# Stepwise mutation of a minibinder against a molybdopterin synthase sulfur carrier subunit

A phenylalanine exposed on a β-strand marks the site studied here on the target, the sulfur carrier subunit of molybdopterin synthase. A 73-residue minibinder faced this site with its second and third helices. All structures and effects on binding were estimates from structure prediction, and none was measured.

Target sequence: MRSGVLVRVPHALREYTNGQDEVLLEALDVASLLRSLDATFPGIRDRVVDETGQPRRYVNVFVNEDLVRGDFEAARLHPGDVVHILPSVAGG

Starting binder: MIEEIREKLREYRRGRFPEPLRSLLANAERAYQNIEALAESDDGEDEDEYYEQVEQLEDVLEFFEEYLERRRR

A model of the two together, with the target as the first chain:
């Protein structure tokens, strides 16, 4: 089991991660994960959430196989979790 | 590229997925149909949209592949 949380990065955001399709970070929830990701790769968080911290409509965030619908502060993370940042396709 | 996507979607359609994955698969199938329509267009602006939408659909399909690989263990 990994010691951190793995972030799977969609193609459109790999320009922020220098081409990396995954990044390993430590975080206790999705909101803090995105802040840590942005600290490493400035600008990437703004592509995922708006100024209020709500997910953009063109993005879906999964923790493992579970869709996180909007309360990223309440979305707890544990070592070994995989967070997928995915584009919304065909209206959803 | 597009043929591989079609074959994967055909394969996934035979599977059983819990929500929210089942709804995500339905959206992926609709996105594939939109991509096919763009491929038949002669409008130059549709070419950039086509490749962007193919790339987005590939991200979703990678998620499904990773999900299925985990369940094989």

Mutations always refer to the binder. Each trial was built on, and compared with, the best design so far, called the incumbent.

## 1. Pro20Gly/Tyr67Leu

Pro20 in helix 2 lay against target Phe62 and Leu67, and Tyr67 in helix 3 against target Glu65. In the model, the pair appeared to compromise binding. Leu67 of the binder still met target Glu65, but Gly20 only grazed target Phe62. Lost packing and a looser helix may have contributed.

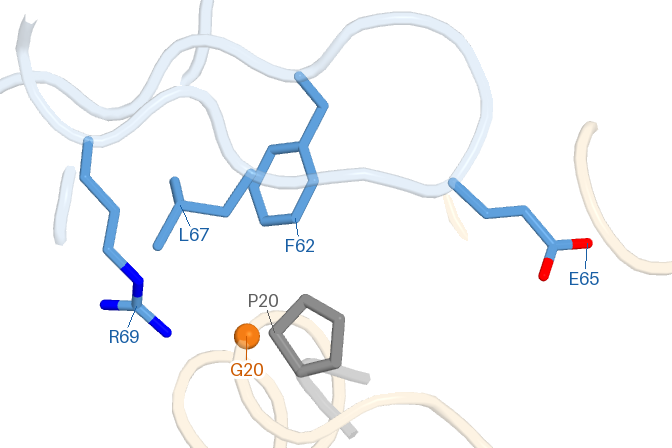
Pro20Gly near target Phe62 and Leu67, with the old side chain gray, the new one orange and target residues blue. Throughout, dashed lines are the polar contacts of just the one model drawn; the discussion ignores those that don't recur across predictions.

## 2. Ala31Phe/Glu62Arg

Ala31 in helix 2 touched target Val89, while Glu62 in helix 3 formed salt bridges with target Arg8 and Arg14. If tested, this variant would be expected to trail the incumbent. Phe31 spread across target Pro87, Ser88 and Val89. Arg62 reached target Asp21 and Glu22 but sat close to both arginines, so repulsion plausibly outweighed the gains.

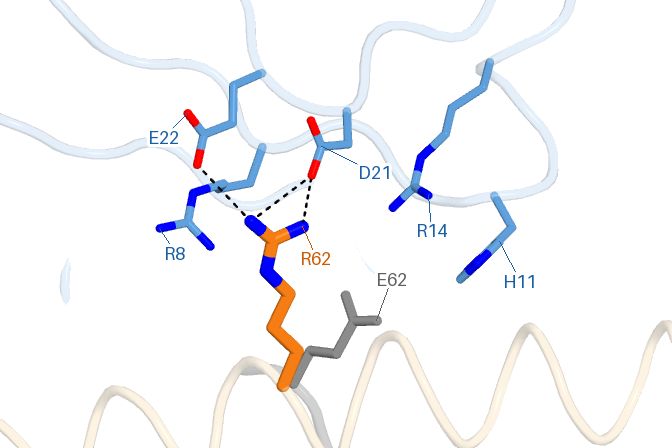
Glu62Arg with target Arg8, Arg14, Asp21 and Glu22.

## 3. Asn27Pro/Phe63Tyr

Asn27 in helix 2 contacted target Val89 and Gly92; Phe63 in helix 3 rested on target Phe62, His84 and Leu86. According to the prediction, the variant bound about as well as the incumbent, which was retained. Both replacements kept those partners. Tyr63 added a hydrogen bond to the target Asn64 backbone, perhaps offset by binder Pro20 losing its packing.

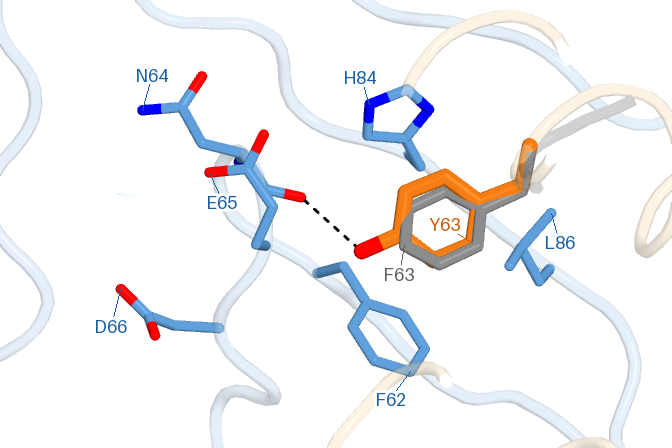
Phe63Tyr among target Phe62, Asn64, His84 and Leu86.

## 4. Arg30Phe/Phe63Gln

Arg30 in helix 2 only brushed target Ala90, and Phe63 covered the strand surface around target His84. The modelled effect was to weaken binding greatly. The binder adopted another pose, with Phe30 on the target's C-terminal tail and Gln63 beside target Pro10 and Pro87, hydrogen-bonded to the His11 backbone. Either mutation could have driven the shift.

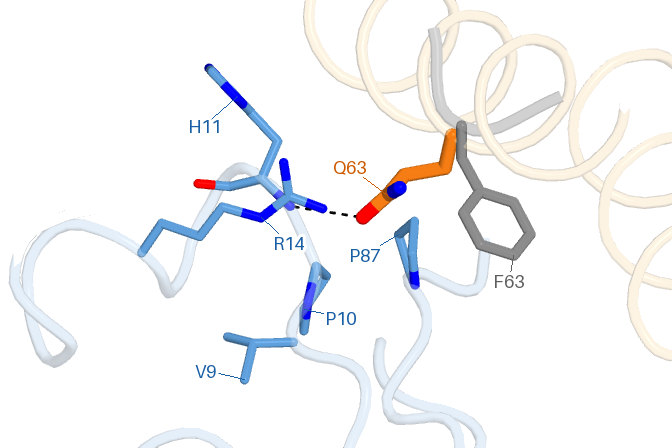
Phe63Gln near target Pro10, His11 and Pro87, with the old binder superposed on the variant's pose.

## 5. Arg30Phe/Phe63Trp

The same positions, facing the target's tail and strands, both received aromatics. The mutations severely compromised predicted affinity. No reliable pose emerged, so contacts could not be interpreted. Tryptophan may have been too bulky, although Arg30Phe, shared with trial 4, was equally suspect.

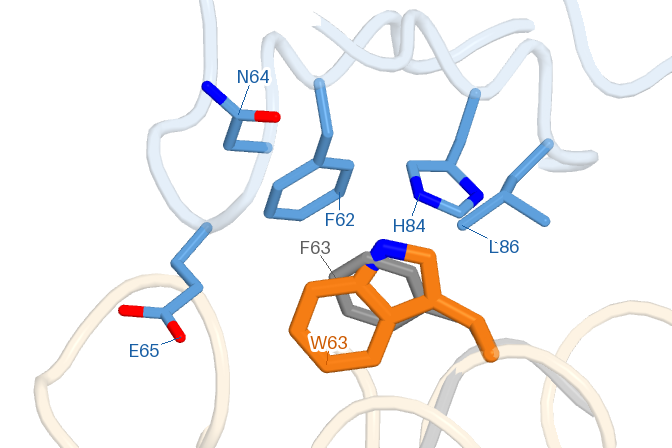
Phe63Trp with target Phe62, His84 and Leu86.

## 6. Pro20Asp

Pro20 offered only nonpolar contact with target Phe62 and Leu67. In the model, aspartate appeared to boost binding, and this variant became the incumbent. Asp20 stayed against target Leu67, hydrogen-bonded to its backbone and formed a salt bridge with target Arg69, while binder Leu21 settled on target Phe62. These gains apparently outweighed the like charge of nearby target Asp66.

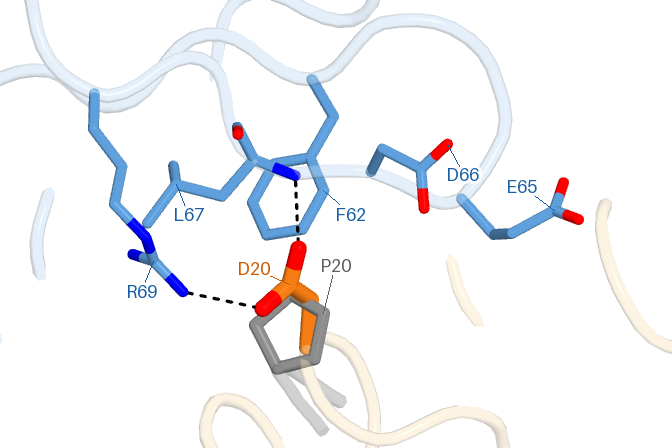
Pro20Asp beside target Asp66, Leu67 and Arg69.

## 7. Asn34Arg/Arg71Leu

Neither Asn34 in helix 2 nor Arg71 in helix 3 touched the target consistently. If tested, the variant should fall far behind the incumbent, by prediction. The replacements made no lasting contact either. Binder Asp20 lost its backbone hydrogen bond, but the contacts did not explain so large a drop.

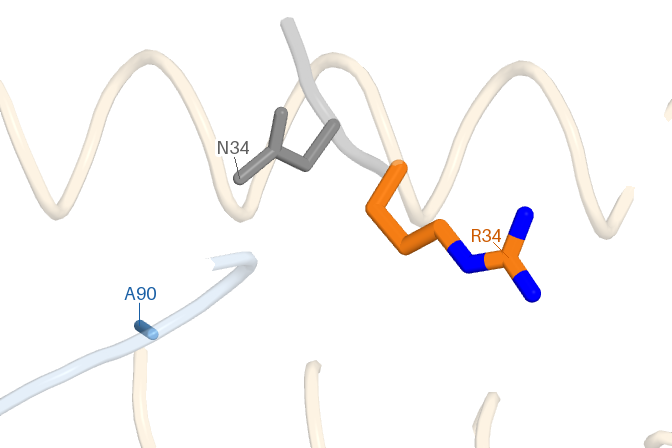
Asn34Arg with target Ala90.

## 8. Asn27Glu

In the incumbent, Asn27 lay along target Val89 and Gly92 and hydrogen-bonded to the Gly92 backbone. According to the prediction, the glutamate variant bound less well. Glu27 touched only target Ala90. A longer, charged side chain that cannot donate a hydrogen bond probably suited the tail poorly.

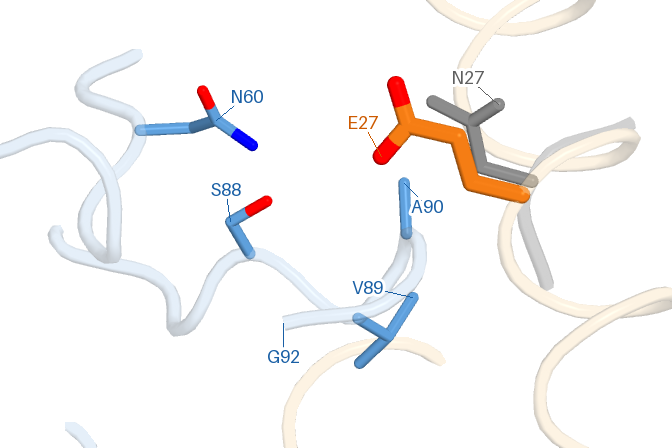
Asn27Glu beside target Val89, Ala90 and Gly92.

## 9. Gln56Asp

Gln56 in helix 3 leaned on target Pro87. The computed effect was to leave binding essentially as it was, and the mutation was not kept. Asp56 made the same contact, which suggested that neither length nor an amide was required.

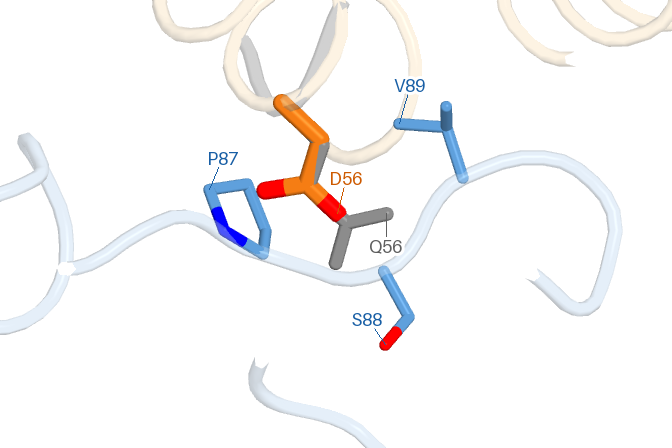
Gln56Asp next to target Pro87.

## 10. Ala28Gly

Ala28 in helix 2 lay at the fringe of target Val89. The mutation sharply reduced predicted affinity. Gly28 had no persistent contact, and binder Asp20 and Asn27 both lost their hydrogen bonds to the target backbone. Glycine may have loosened the helix that positioned them.

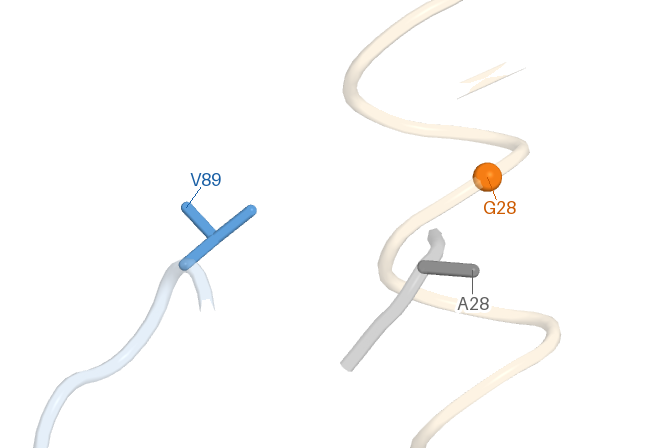
Ala28Gly opposite target Val89.

## 11. Gln56Ala/Glu66Tyr

Gln56 touched target Pro87, and Glu66 in helix 3 made a salt bridge with target Arg8. In the model, the pair appeared to impair binding. Ala56 preserved its contact, whereas Tyr66 turned to target Asn64 and His84. The salt bridge and binder Asp20's backbone hydrogen bond disappeared, and either loss may have mattered.

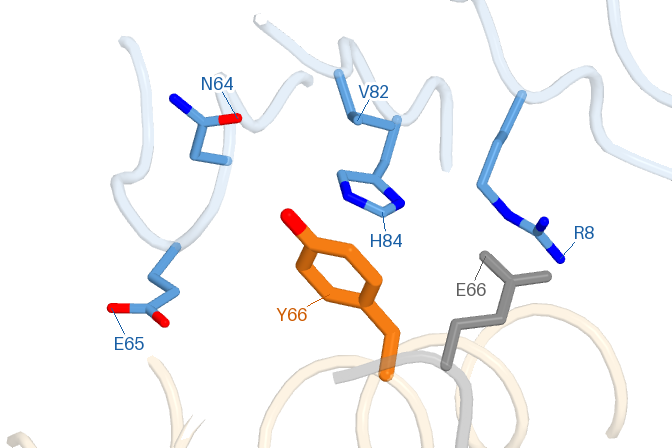
Glu66Tyr with target Arg8, Asn64 and His84.

## 12. Ala31Gly/Leu57Tyr

Ala31 rested on target Val89, which Leu57 in helix 3 scarcely reached. If tested, the variant would be expected to finish level with the incumbent, and it was set aside. Gly31 gave up the valine and Tyr57 took it over, so one contact may have compensated for the other.

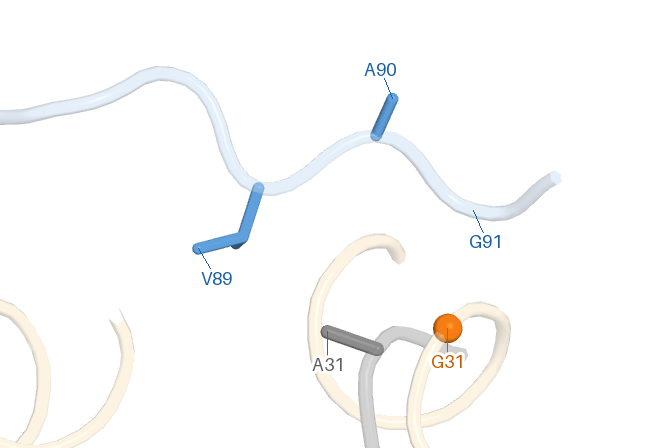
Ala31Gly near target Val89 and Ala90.

## 13. Leu21Ile/Glu55Tyr

Leu21 in helix 2 sat against target Phe62 and Glu65, and Glu55 in helix 3 against target His11. According to the prediction, the variant bound much more weakly. Both replacements only skimmed those partners. Isoleucine branches nearer the backbone and may have lacked leucine's reach, though its share of the loss was not isolated.

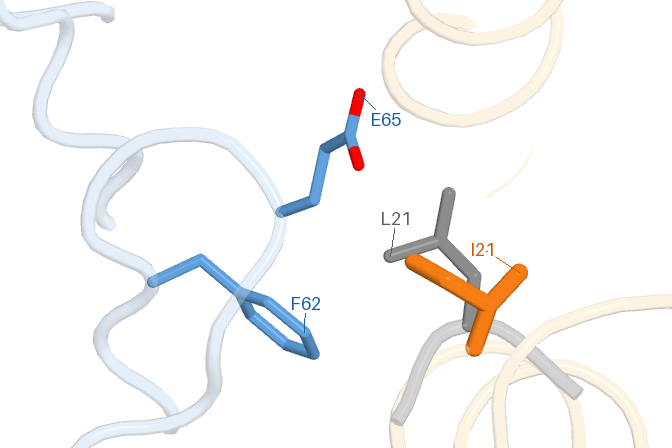
Leu21Ile facing target Phe62 and Glu65.

## 14. Asp59Tyr

Asp59 in helix 3 nestled among target Pro10, His11 and Pro87, hydrogen-bonding to both the backbone and side chain of His11. The modelled effect of tyrosine was to weaken binding substantially. Its ring found target Val9, Pro10, Leu86 and Pro87, but the hydrogen bonds vanished, along with binder Glu62's salt bridges. Nonpolar contact apparently could not replace this polar network.

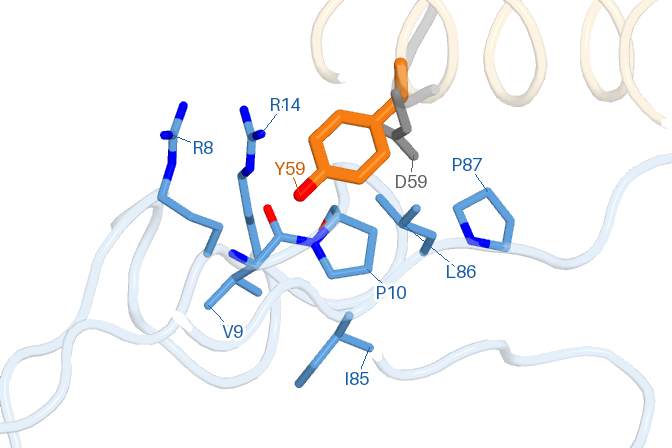
Asp59Tyr among target Val9, Pro10, Leu86 and Pro87.

## 15. Gly15Ile/Gln53Arg

Gly15 in a loop and Gln53 in helix 3 had no regular target partners. The mutations raised predicted affinity and were carried forward. Neither new residue engaged the target steadily, so the contacts left the gain unexplained; an effect on the binder's own fold was possible.

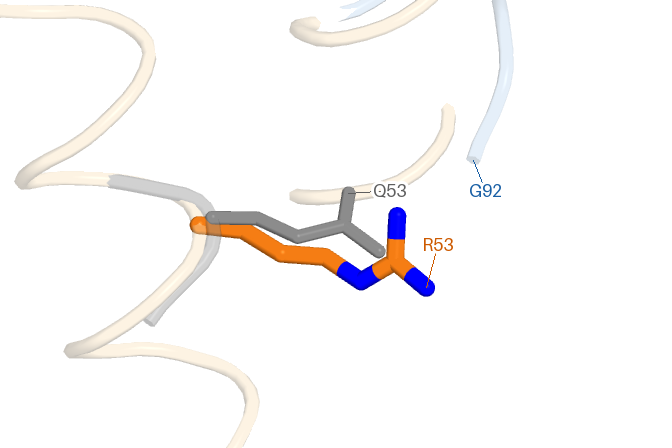
Gln53Arg with target Gly92.

## 16. Asn27His/Ala28Leu

Asn27 contacted target Val89, with Ala28 just within reach of it. In the model, the pair appeared to compromise binding severely. His27 moved to target Ala90, Leu28 gained no real packing, and binder Val60 lost target Val89. The added bulk may have displaced the tail.

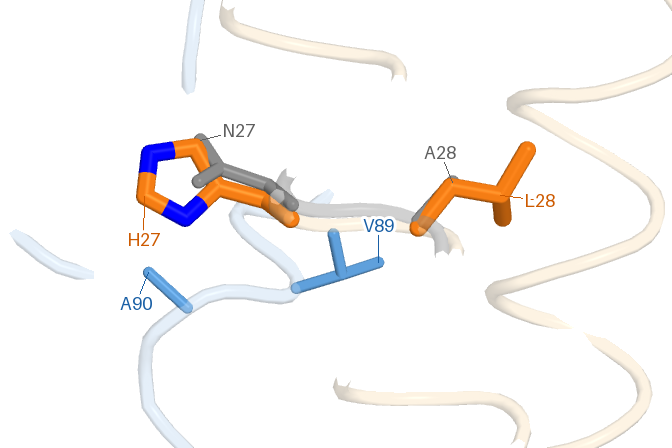
Asn27His/Ala28Leu beside target Val89 and Ala90.

## 17. Asp20Met/Glu55Gln

Asp20 held target Arg69 and the Leu67 backbone, while Glu55 touched target His11. If tested, the variant would be expected to rank below the incumbent. Gln55 kept its contact, but Met20 merely rested on target Leu67. Losing aspartate's polar bonds was the likelier cause, consistent with trial 6.

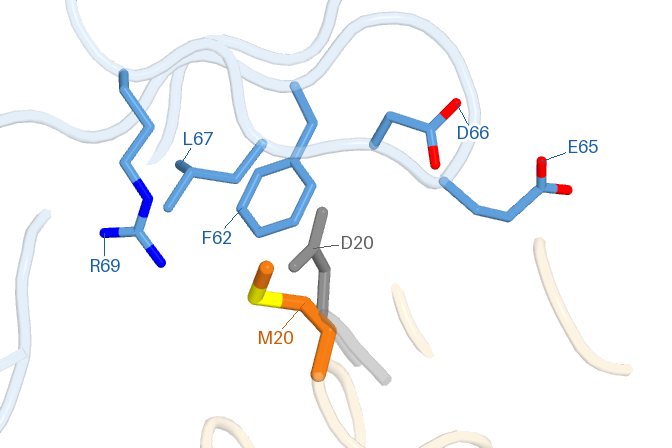
Asp20Met near target Leu67 and Arg69.

## 18. Ala31Ser/Phe63Ala

Ala31 met target Val89, and Phe63 spanned target Phe62, His84 and Leu86. According to the prediction, the variant bound better and became the incumbent. Ser31 stayed on the valine, while Ala63 touched only target His84. Binder Asp59 gained a salt bridge with target Arg14, and binder Glu66 left target Arg8 for Val82. Removing the ring may have let helix 3 reseat, although the two mutations were not separated.

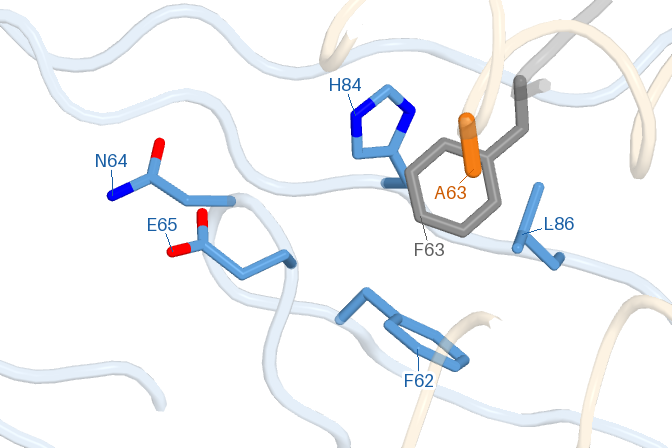
Phe63Ala opposite target Phe62, His84 and Leu86.

## Final design and the target's preferences

The best design combined Gly15Ile, Pro20Asp, Ala31Ser, Gln53Arg and Phe63Ala. Its predicted binding was far better than that of the starting design, and its interface was modelled with confidence.

Final binder: MIEEIREKLREYRRIRFPEDLRSLLANAERSYQNIEALAESDDGEDEDEYYERVEQLEDVLEAFEEYLERRRR

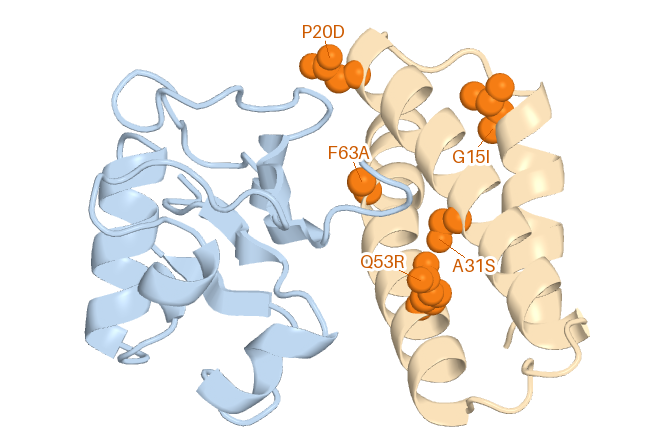
The final complex, with the target pale blue, the binder pale orange and side chains that differ from the start as orange spheres.

The predictions favored acidic binder residues at both ends of the site: Asp20 for target Arg69 and the Leu67 backbone, Asp59 for target His11 and Arg14, and Glu62 for target Arg8 and Arg14. Between them, binder Leu21 and Leu24 covered target Phe62. Position 63 did not need an aromatic, since alanine served in the best design.

Along the target's tail, the predictions favored compact side chains: Asn27, Ala28, Ser31 and Val60. Position 56 tolerated shortening. They argued against tyrosine at 59, glycine at 28 and glutamate at 27. From paired mutations only, they also cautioned against a positive charge at 62, phenylalanine at 30, isoleucine at 21 and added bulk at 27 and 28.